Designing a minibinder against an EthD domain-containing protein

A phenylalanine projecting from a helix is the landmark of this site on the target, an EthD domain-containing protein. Around it, helices and neighbouring strands form a largely hydrophobic surface with charged residues at its edges. The binder is a helical miniprotein of 76 residues. All structures and outcomes here are computed predictions, untested by experiment.

Target sequence: MSGTGTFSVSFTYVNDPKASFDLDYYLKTHMPLVESKWKEFGLLGYKVVQYDTSDPDNQPPLRVVCISTWKDEASWKNAFAQSCTAAILDDVPNFSSIPVKPYTGIFY

Starting binder sequence: DEEFEKFLSFEELKRMLIRILRKALRRNRGSKNREQIKRAVRIFLERIKKAKSIKQLIQIKAWIEFFIYQFDRRAQ

Computed backbone of the complex, before any changes:
């Protein structure tokens, strides 16, 4: 579905060895919540990447990234401004001690 | 980030974030995105009010800065 020009927001979580991230909660609870709130405002889908941290000589800077796709940038801005967004933001401490940092982008 | 945890009281950081939000509203009074900006500011003010730690306020600050970049500084 991600063609050239498709708008994306990546939600990143840094690879801090002192921090916790509950991937099971993220996949089974948080992301369904996100979908339930933002789908009607143009969220098309998402993929979650958990990076390989097994090699001490090749540590990634990120532990987890959610790469979301959106109808367009205007839809993303509108979704983020909806009152339902508070529920999504309030849920983050339930799975992560890592602050989420979002980045916008365009698929090519 | 960690710097704010060491040097600002919880109440000082709260007041700073509210001031940032109010400035964003003033700068965008004529924007076609004015209503979206107002709704987002309301969400951020509610989260600031509910916050119980400097770490929570730092996370809110990161989202506010991201939001401002998307609306206040976006290219055409």
């Amino acid at each position: 579905m991600s063609g050239t020009g498709t708008f994306s927001v990546s939600f990143t979580y840094v690879n801090d060895p002192k921090a916790s991230f509950d991937l099971d909660y993220y996949l089974k609870t948080h992301m369904p919540l996100v979908e339930s709130k933002w789908k009607e405002f143009g969220l098309l889908g998402y993929k979650v990447v958990q990076y390989d941290t097994s090699d001490p000589d090749n540590q990634p800077p990120l532990r987890v990234v959610c790469i979301s796709t959106w109808k367009d940038e205007a839809s993303w801005k509108n979704a983020f401004a909806q009152s339902c967004t508070a529920a999504i933001l309030d849920d983050v401490p339930n799975f992560s001690s890592i602050p989420v940092k979002p980045y916008t982008g365009i698929f090519y | 980030d960690e710097e704010f945890e060491k040097f600002l009281s919880f109440e000082e950081l709260k007041r700073m974030l509210i001031r940032i939000l109010r400035k964003a509203l003033r700068r965008n009074r004529g924007s076609k995105n004015r209503e979206q900006i107002k709704r987002a500011v309301r969400i951020f003010l509610e989260r600031i009010k509910k916050a119980k730690s400097i770490k929570q306020l730092i996370q809110i600050k990161a989202w506010i800065e991201f939001f401002i970049y998307q609306f206040d500084r976006r290219a055409q």

The starting binder engages the target through its third and fourth helices. From helix 3, Ile43 meets the target's Ser83 and Ala86, Phe44 meets the landmark Phe80, and Arg47 forms a salt bridge with Asp90. From helix 4, Trp63 lies against the target's Leu89, Val100 and Pro102, and Phe66 against Trp76, Pro102 and Thr104. Binder residues Gln59, Phe67, Gln70 and Phe71 complete that face. Each mutant is made from the best design so far and compared with it.

1. Q59L+Q70P gives weaker predicted binding than the starting design. Both positions lie in helix 4, where Gln59 rests against target Pro99 and hydrogen bonds to the Val100 backbone, while the backbone of Gln70 bonds to target Lys77. The mutant cannot be placed reliably, so its contacts are unknown. Leucine cannot make a side-chain hydrogen bond and proline tends to disrupt helices, so either replacement could be responsible.

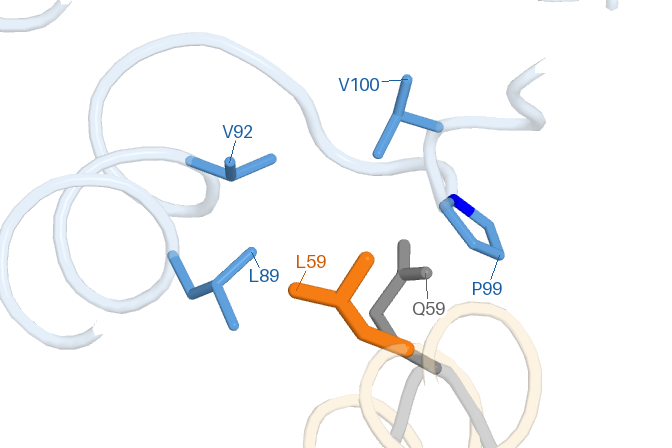
Q59L, with the old side chain in gray, the new one in orange, and target residues Leu89, Val92, Pro99 and Val100 in blue. Here and below, any dashes link polar atoms that lie close in one sampled model; only those that persist from model to model count as bonds in the text.

2. K50N+R74Q leaves predicted binding about the same. Lys50 in helix 3 only grazes target Asp90, and Arg74, in the binder's tail, has no lasting partner. Neither new residue holds a contact, which suggests that these peripheral positive charges contribute little. The starting design stays.

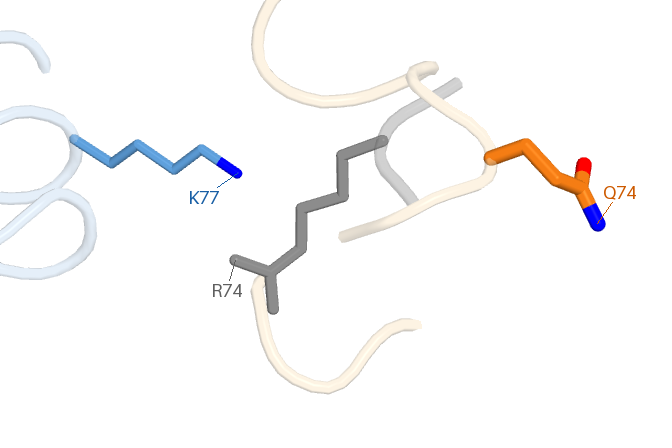
The binder's R74Q replacement, shown with target Lys77.

3. Q70V is neither favored nor disfavored by the calculation. Valine keeps the backbone hydrogen bond to target Lys77 and adds some packing against that residue. A main-chain bond needs no particular side chain, which may explain the tolerance, but the added contact brings no evident gain and the replacement is not kept.

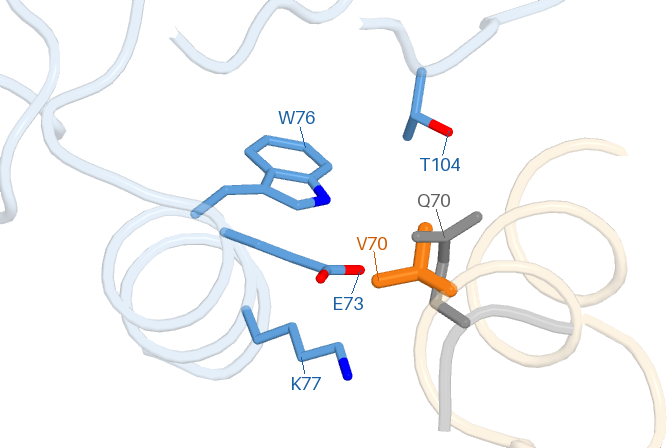
Q70V among the target's Glu73, Trp76, Lys77 and Thr104.

4. The R39W+R47W mutant is a poorer predicted binder. In helix 3, Arg39 skims the target's Asn78, Ala81 and Gln82, and Arg47 pairs with Asp90. With the tryptophans, no dependable arrangement of the complex emerges. Losing the salt bridge is a plausible cause, as is the bulk of either ring, and this pair cannot distinguish them.

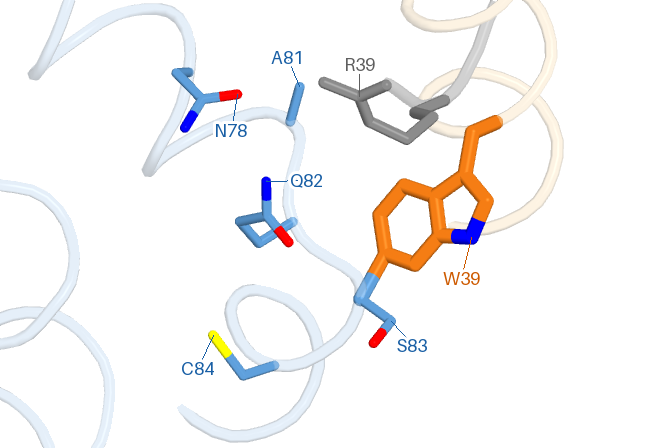
R39W beside target residues Asn78, Ala81, Gln82, Ser83 and Cys84.

5. With R34G+Q70E, predicted binding is essentially unchanged. Position 34, at the start of helix 3, has no persistent target contact as arginine or glycine. At position 70 the backbone bond to target Lys77 is no longer seen, and the new carboxylate sits near target Glu73. Like charges should repel, but the mutant shows no net cost, perhaps because solvent screens them. Neither replacement is retained.

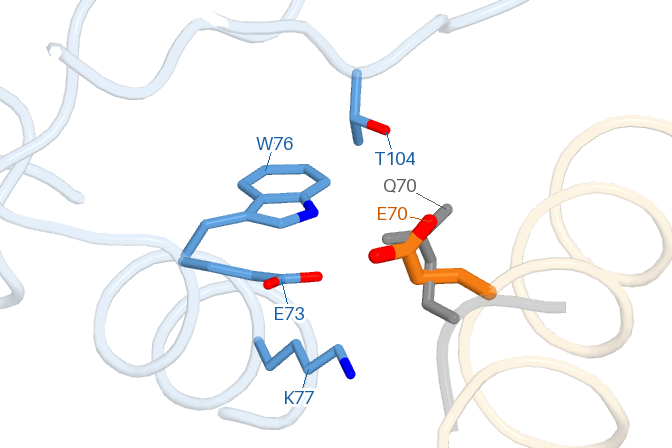
Q70E with Glu73, Trp76, Lys77 and Thr104 of the target.

6. R47N+F66Y is disfavored by the calculation. Asparagine is short and neutral, so it cannot reproduce the salt bridge from Arg47 to target Asp90. Tyrosine adds a hydroxyl to the ring that lies against the target's Trp76, Pro102 and Thr104, where there may be no room or partner for it. The mutant's placement is too uncertain to check either idea. Both mutants that remove Arg47 have fared worse, though each carries another replacement.

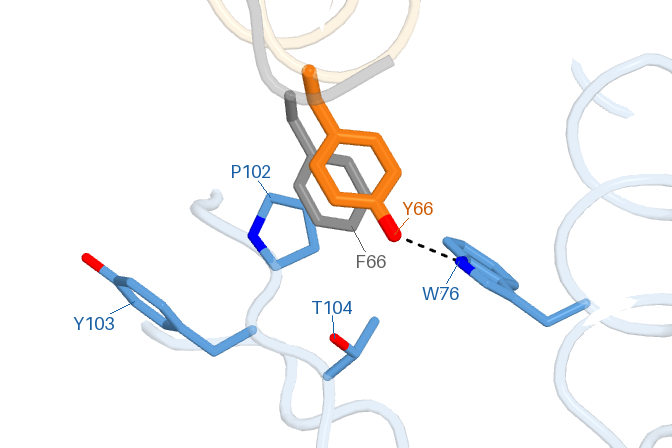
F66Y next to the target's Trp76, Pro102, Tyr103 and Thr104.

7. F44I makes no appreciable difference to predicted binding. Phe44 in helix 3 leans on target Phe80, whereas the shorter isoleucine keeps no regular contact with the target. This aromatic pairing therefore seems dispensable, possibly because the binder's Phe67 also reaches Phe80. The starting design is still the best design so far.

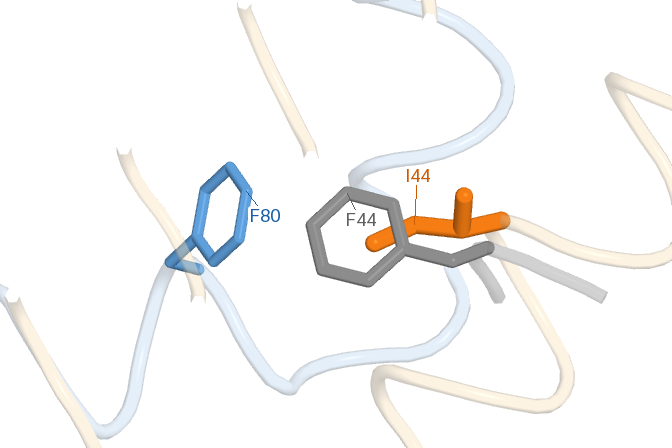
F44I on the binder, with Phe80 on the target.

8. E11D+Q36L makes predicted binding stronger, and the mutant becomes the best design so far. Position 11 in helix 2 has no stable target contact before or after. In helix 3, Gln36 only brushes the target's Lys77, Asn78 and Ala81, while Leu36 settles against Asn78 and Ala81. A nonpolar side chain covering the alanine methyl is the likelier source of the gain, although it is not tested alone. Both replacements are carried forward.

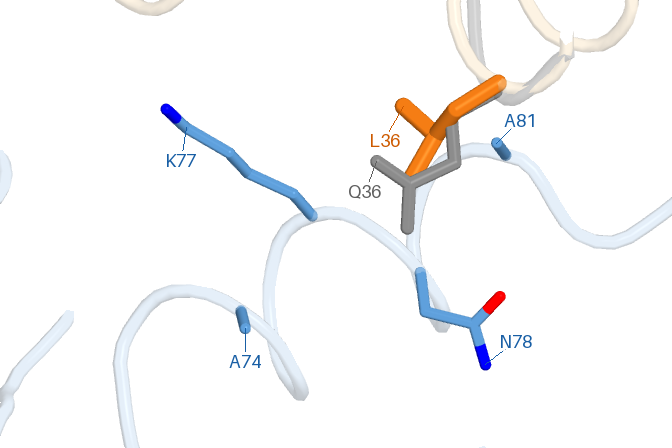
Q36L facing target residues Ala74, Lys77, Asn78 and Ala81.

9. The L36T+Q70Y mutant is about as good a predicted binder as the best design so far, and is not kept. Thr36 retains leucine's contact with target Ala81 but loses Asn78. Tyr70 lies firmly against the target's Glu73, Trp76, Lys77 and Thr104, which glutamine only skirts in this design, and hydrogen bonds to Glu73. Binder Ala62 also reaches target Pro99. A loss at 36 may offset a gain at 70, or neither may matter much.

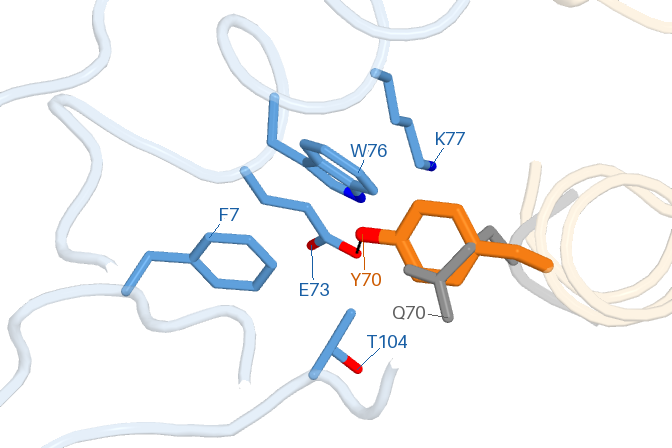
Q70Y among Phe7, Glu73, Trp76, Lys77 and Thr104 of the target.

10. The calculation is indifferent to I58T. Ile58 in helix 4 makes only glancing contact with target Pro99, and threonine does the same. So marginal a contact probably does little to discriminate between a nonpolar and a polar side chain. Isoleucine stays.

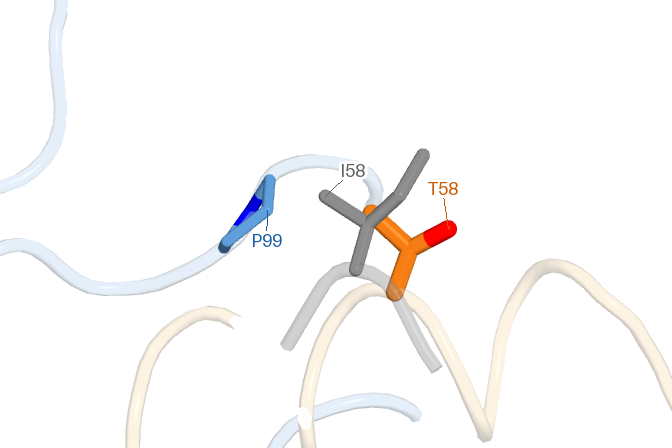
The I58T replacement near target Pro99.

11. F66K makes predicted binding much weaker. Phe66 sits against the target's Trp76, Pro102 and Thr104, and with lysine there the binder has no trustworthy position on the target. Because this is a single replacement, the loss belongs to position 66. The likely reason is that a flexible, charged chain cannot match a flat ring against tryptophan and proline, and its charge is costly to bury.

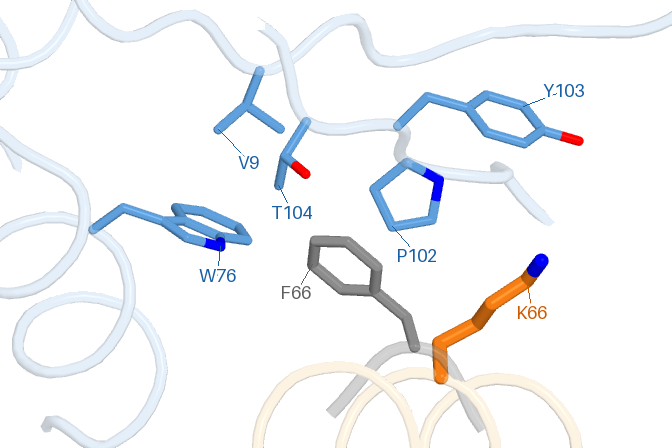
F66K with target residues Val9, Trp76, Pro102, Tyr103 and Thr104.

12. After F71L, predicted binding stays about level. Phe71, near the end of helix 4, lies along target Lys77, and leucine does likewise. Lysine has a long hydrocarbon stem beneath its charge, and either nonpolar side chain seems able to cover it. Phenylalanine is retained.

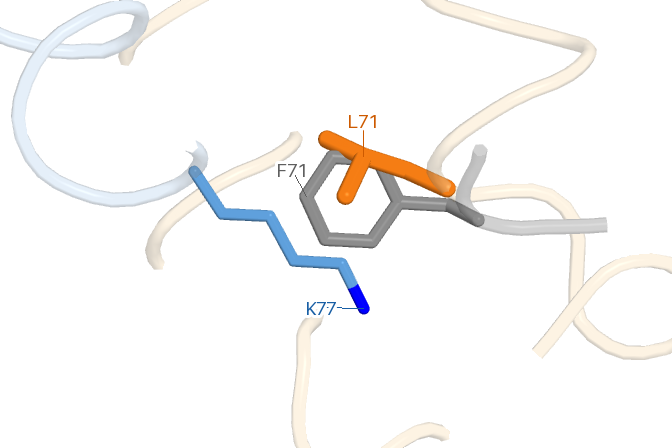
F71L alongside the target's Lys77.

13. Q59H yields a far better predicted binder and is carried into the best design so far. Glutamine contacts target Pro99 and hydrogen bonds to the Val100 backbone. Histidine gives up that bond but fits against Val92, Pro93, Ile98 and Pro99, where a target helix runs into a loop. Elsewhere, binder Arg39, Ala62 and Trp63 gain contacts with target Ala81, Pro99 and Val92, respectively. The ring appears to fill this nonpolar corner better than the amide, and may help seat both binder helices.

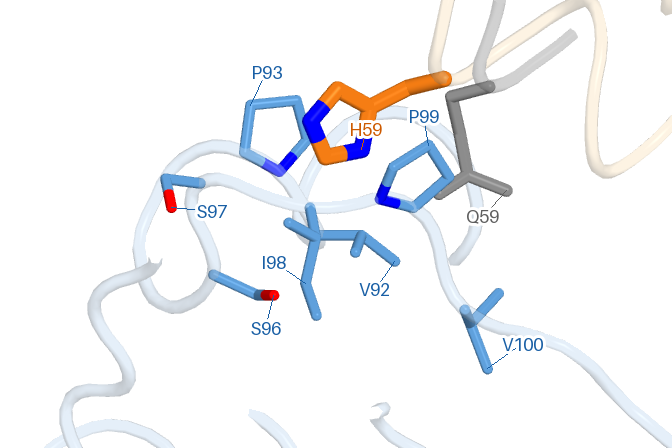
Q59H with the target's Val92, Pro93 and the loop from Ser96 to Val100.

14. E2L+Q70E has no clear effect on predicted binding and is set aside. Position 2 in helix 1 holds no target contact in either form. Gln70 now touches and hydrogen bonds to target Trp76, and glutamate moves both interactions to Thr104. Binder His59 also gains a bond to the backbone of target Ser96, and Phe71 reaches target Phe80. Position 70 seems simply to trade partners, and the extra contacts bring no net benefit.

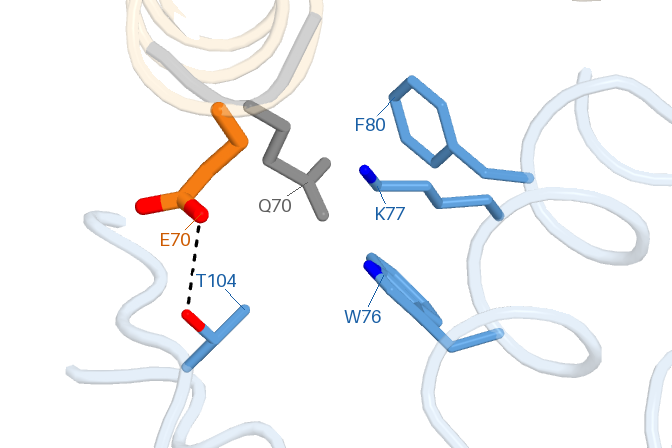
Q70E shown with target residues Trp76, Lys77, Phe80 and Thr104.

15. R39N+I58L is neither a better nor a poorer predicted binder. Arg39 now hydrogen bonds to target Asn78 and the Ala81 backbone, and also rests on Ala81. Asparagine keeps only the packing. Ile58 has come to lie against target Pro99, and leucine loosens that contact. These interactions appear to be worth little, perhaps because water competes for exposed hydrogen bonds. The best design so far is unchanged.

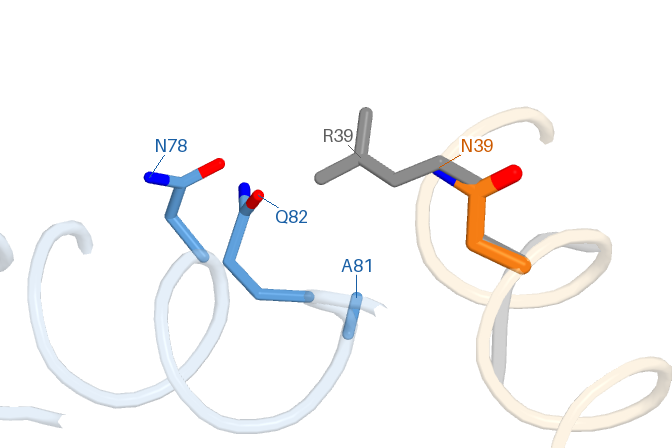
R39N beside Asn78, Ala81 and Gln82 of the target.

16. N33E+A40L is favored by the calculation, and both replacements enter the best design so far. Asn33, in the loop before helix 3, hardly reaches target Lys77, whereas glutamate lies against it and forms a salt bridge. Ala40 in helix 3 just meets target Ala81, whereas leucine covers both Phe80 and Ala81. Binder Phe44 and Phe67 lose their packing with Phe80, while Phe66 gains target Val9 and Gln70 gains target Thr104. Charge pairing and hydrophobic filling are both reasonable explanations, and their shares cannot be separated.

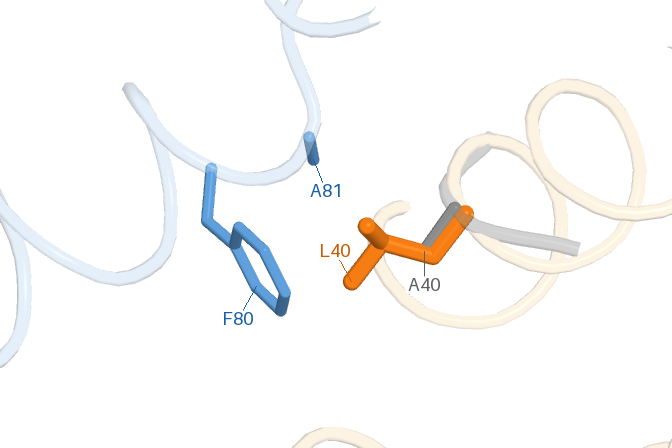
A40L opposite the target's Phe80 and Ala81.

17. With F71D, predicted binding is weaker, and the mutant is dropped. Aspartate might be expected to pair with target Lys77, which Phe71 lies along, but it makes no sustained contact. The interface also shifts: binder Glu33, Leu36 and Phe44 lose packing with target Lys77, Ala81 and Leu89, while binder Phe44, Lys55 and Trp63 pick up target Phe80, Ser97 and Trp76. Since leucine is tolerated here in an earlier design, the position probably needs nonpolar bulk more than an opposite charge.

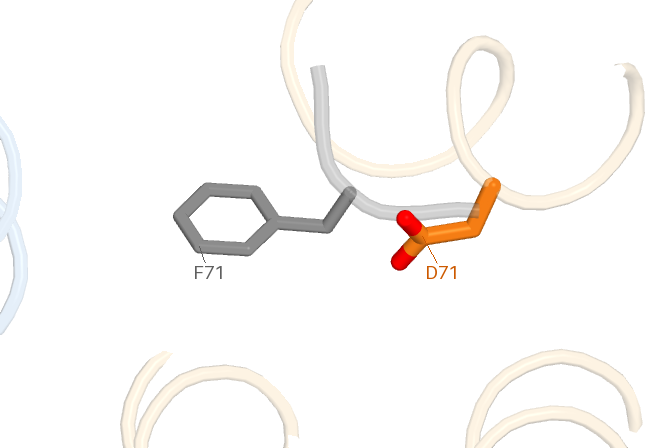
F71D, with the previous binder superimposed on the new pose and no target residue near enough to draw.

18. F67M leaves predicted binding much as it is, and is not adopted. Phe67 in helix 4 now has only a light contact with target Phe80, as does methionine. Binder Leu36 loses its contact with target Ala81 without evident cost. With binder Leu40 covering Phe80, a ring at position 67 may have little to add.

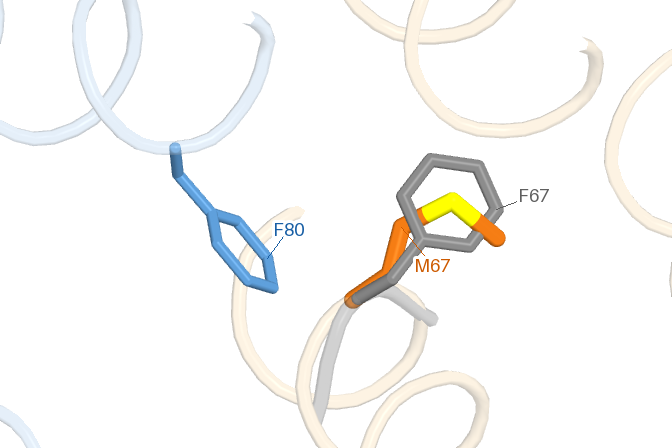
The F67M replacement near target Phe80.

The best design overall is the mutant from trial 16, which carries E11D+N33E+Q36L+A40L+Q59H and is a far better predicted binder than the starting design.

Final binder sequence: DEEFEKFLSFDELKRMLIRILRKALRRNRGSKERELIKRLVRIFLERIKKAKSIKQLIHIKAWIEFFIYQFDRRAQ

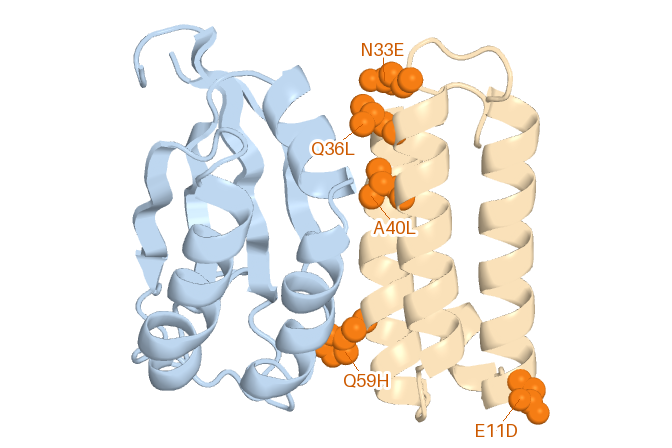
The final complex, with the target in pale blue, the binder in pale orange, and side chains that differ from the start as orange spheres.

Against this target, the predictions favor a row of rings along binder helix 4. Histidine at 59 suits the corner formed by the target's Val92, Pro93, Ile98 and Pro99, and phenylalanine at 66 spans its Val9, Trp76, Phe80, Pro102 and Thr104. Single replacements support both choices. Between them, binder Trp63 lies against the target's Phe11, Phe80, Leu89, Val92, Val100 and Pro102, though its importance is inferred from contacts alone. Position 71 does well with phenylalanine or leucine along target Lys77.

On helix 3, the favored design has leucines at 36 and 40 around target Ala81, with Leu40 also covering Phe80. Salt bridges flank this patch, from binder Glu33 to target Lys77 and from binder Arg47 to target Asp90. The evidence for all of these comes from paired replacements, so it is less specific.

The predictions argue most clearly against lysine at 66 and aspartate at 71, where charge displaces nonpolar packing. More tentatively, they discourage removing Arg47 or introducing tryptophan at 39, leucine at 59, tyrosine at 66 or proline at 70. Positions 44, 58 and 67 tolerate the replacements tried, as does 70 apart from the proline mutant, and extra contacts at the rim do not by themselves mean stronger predicted binding.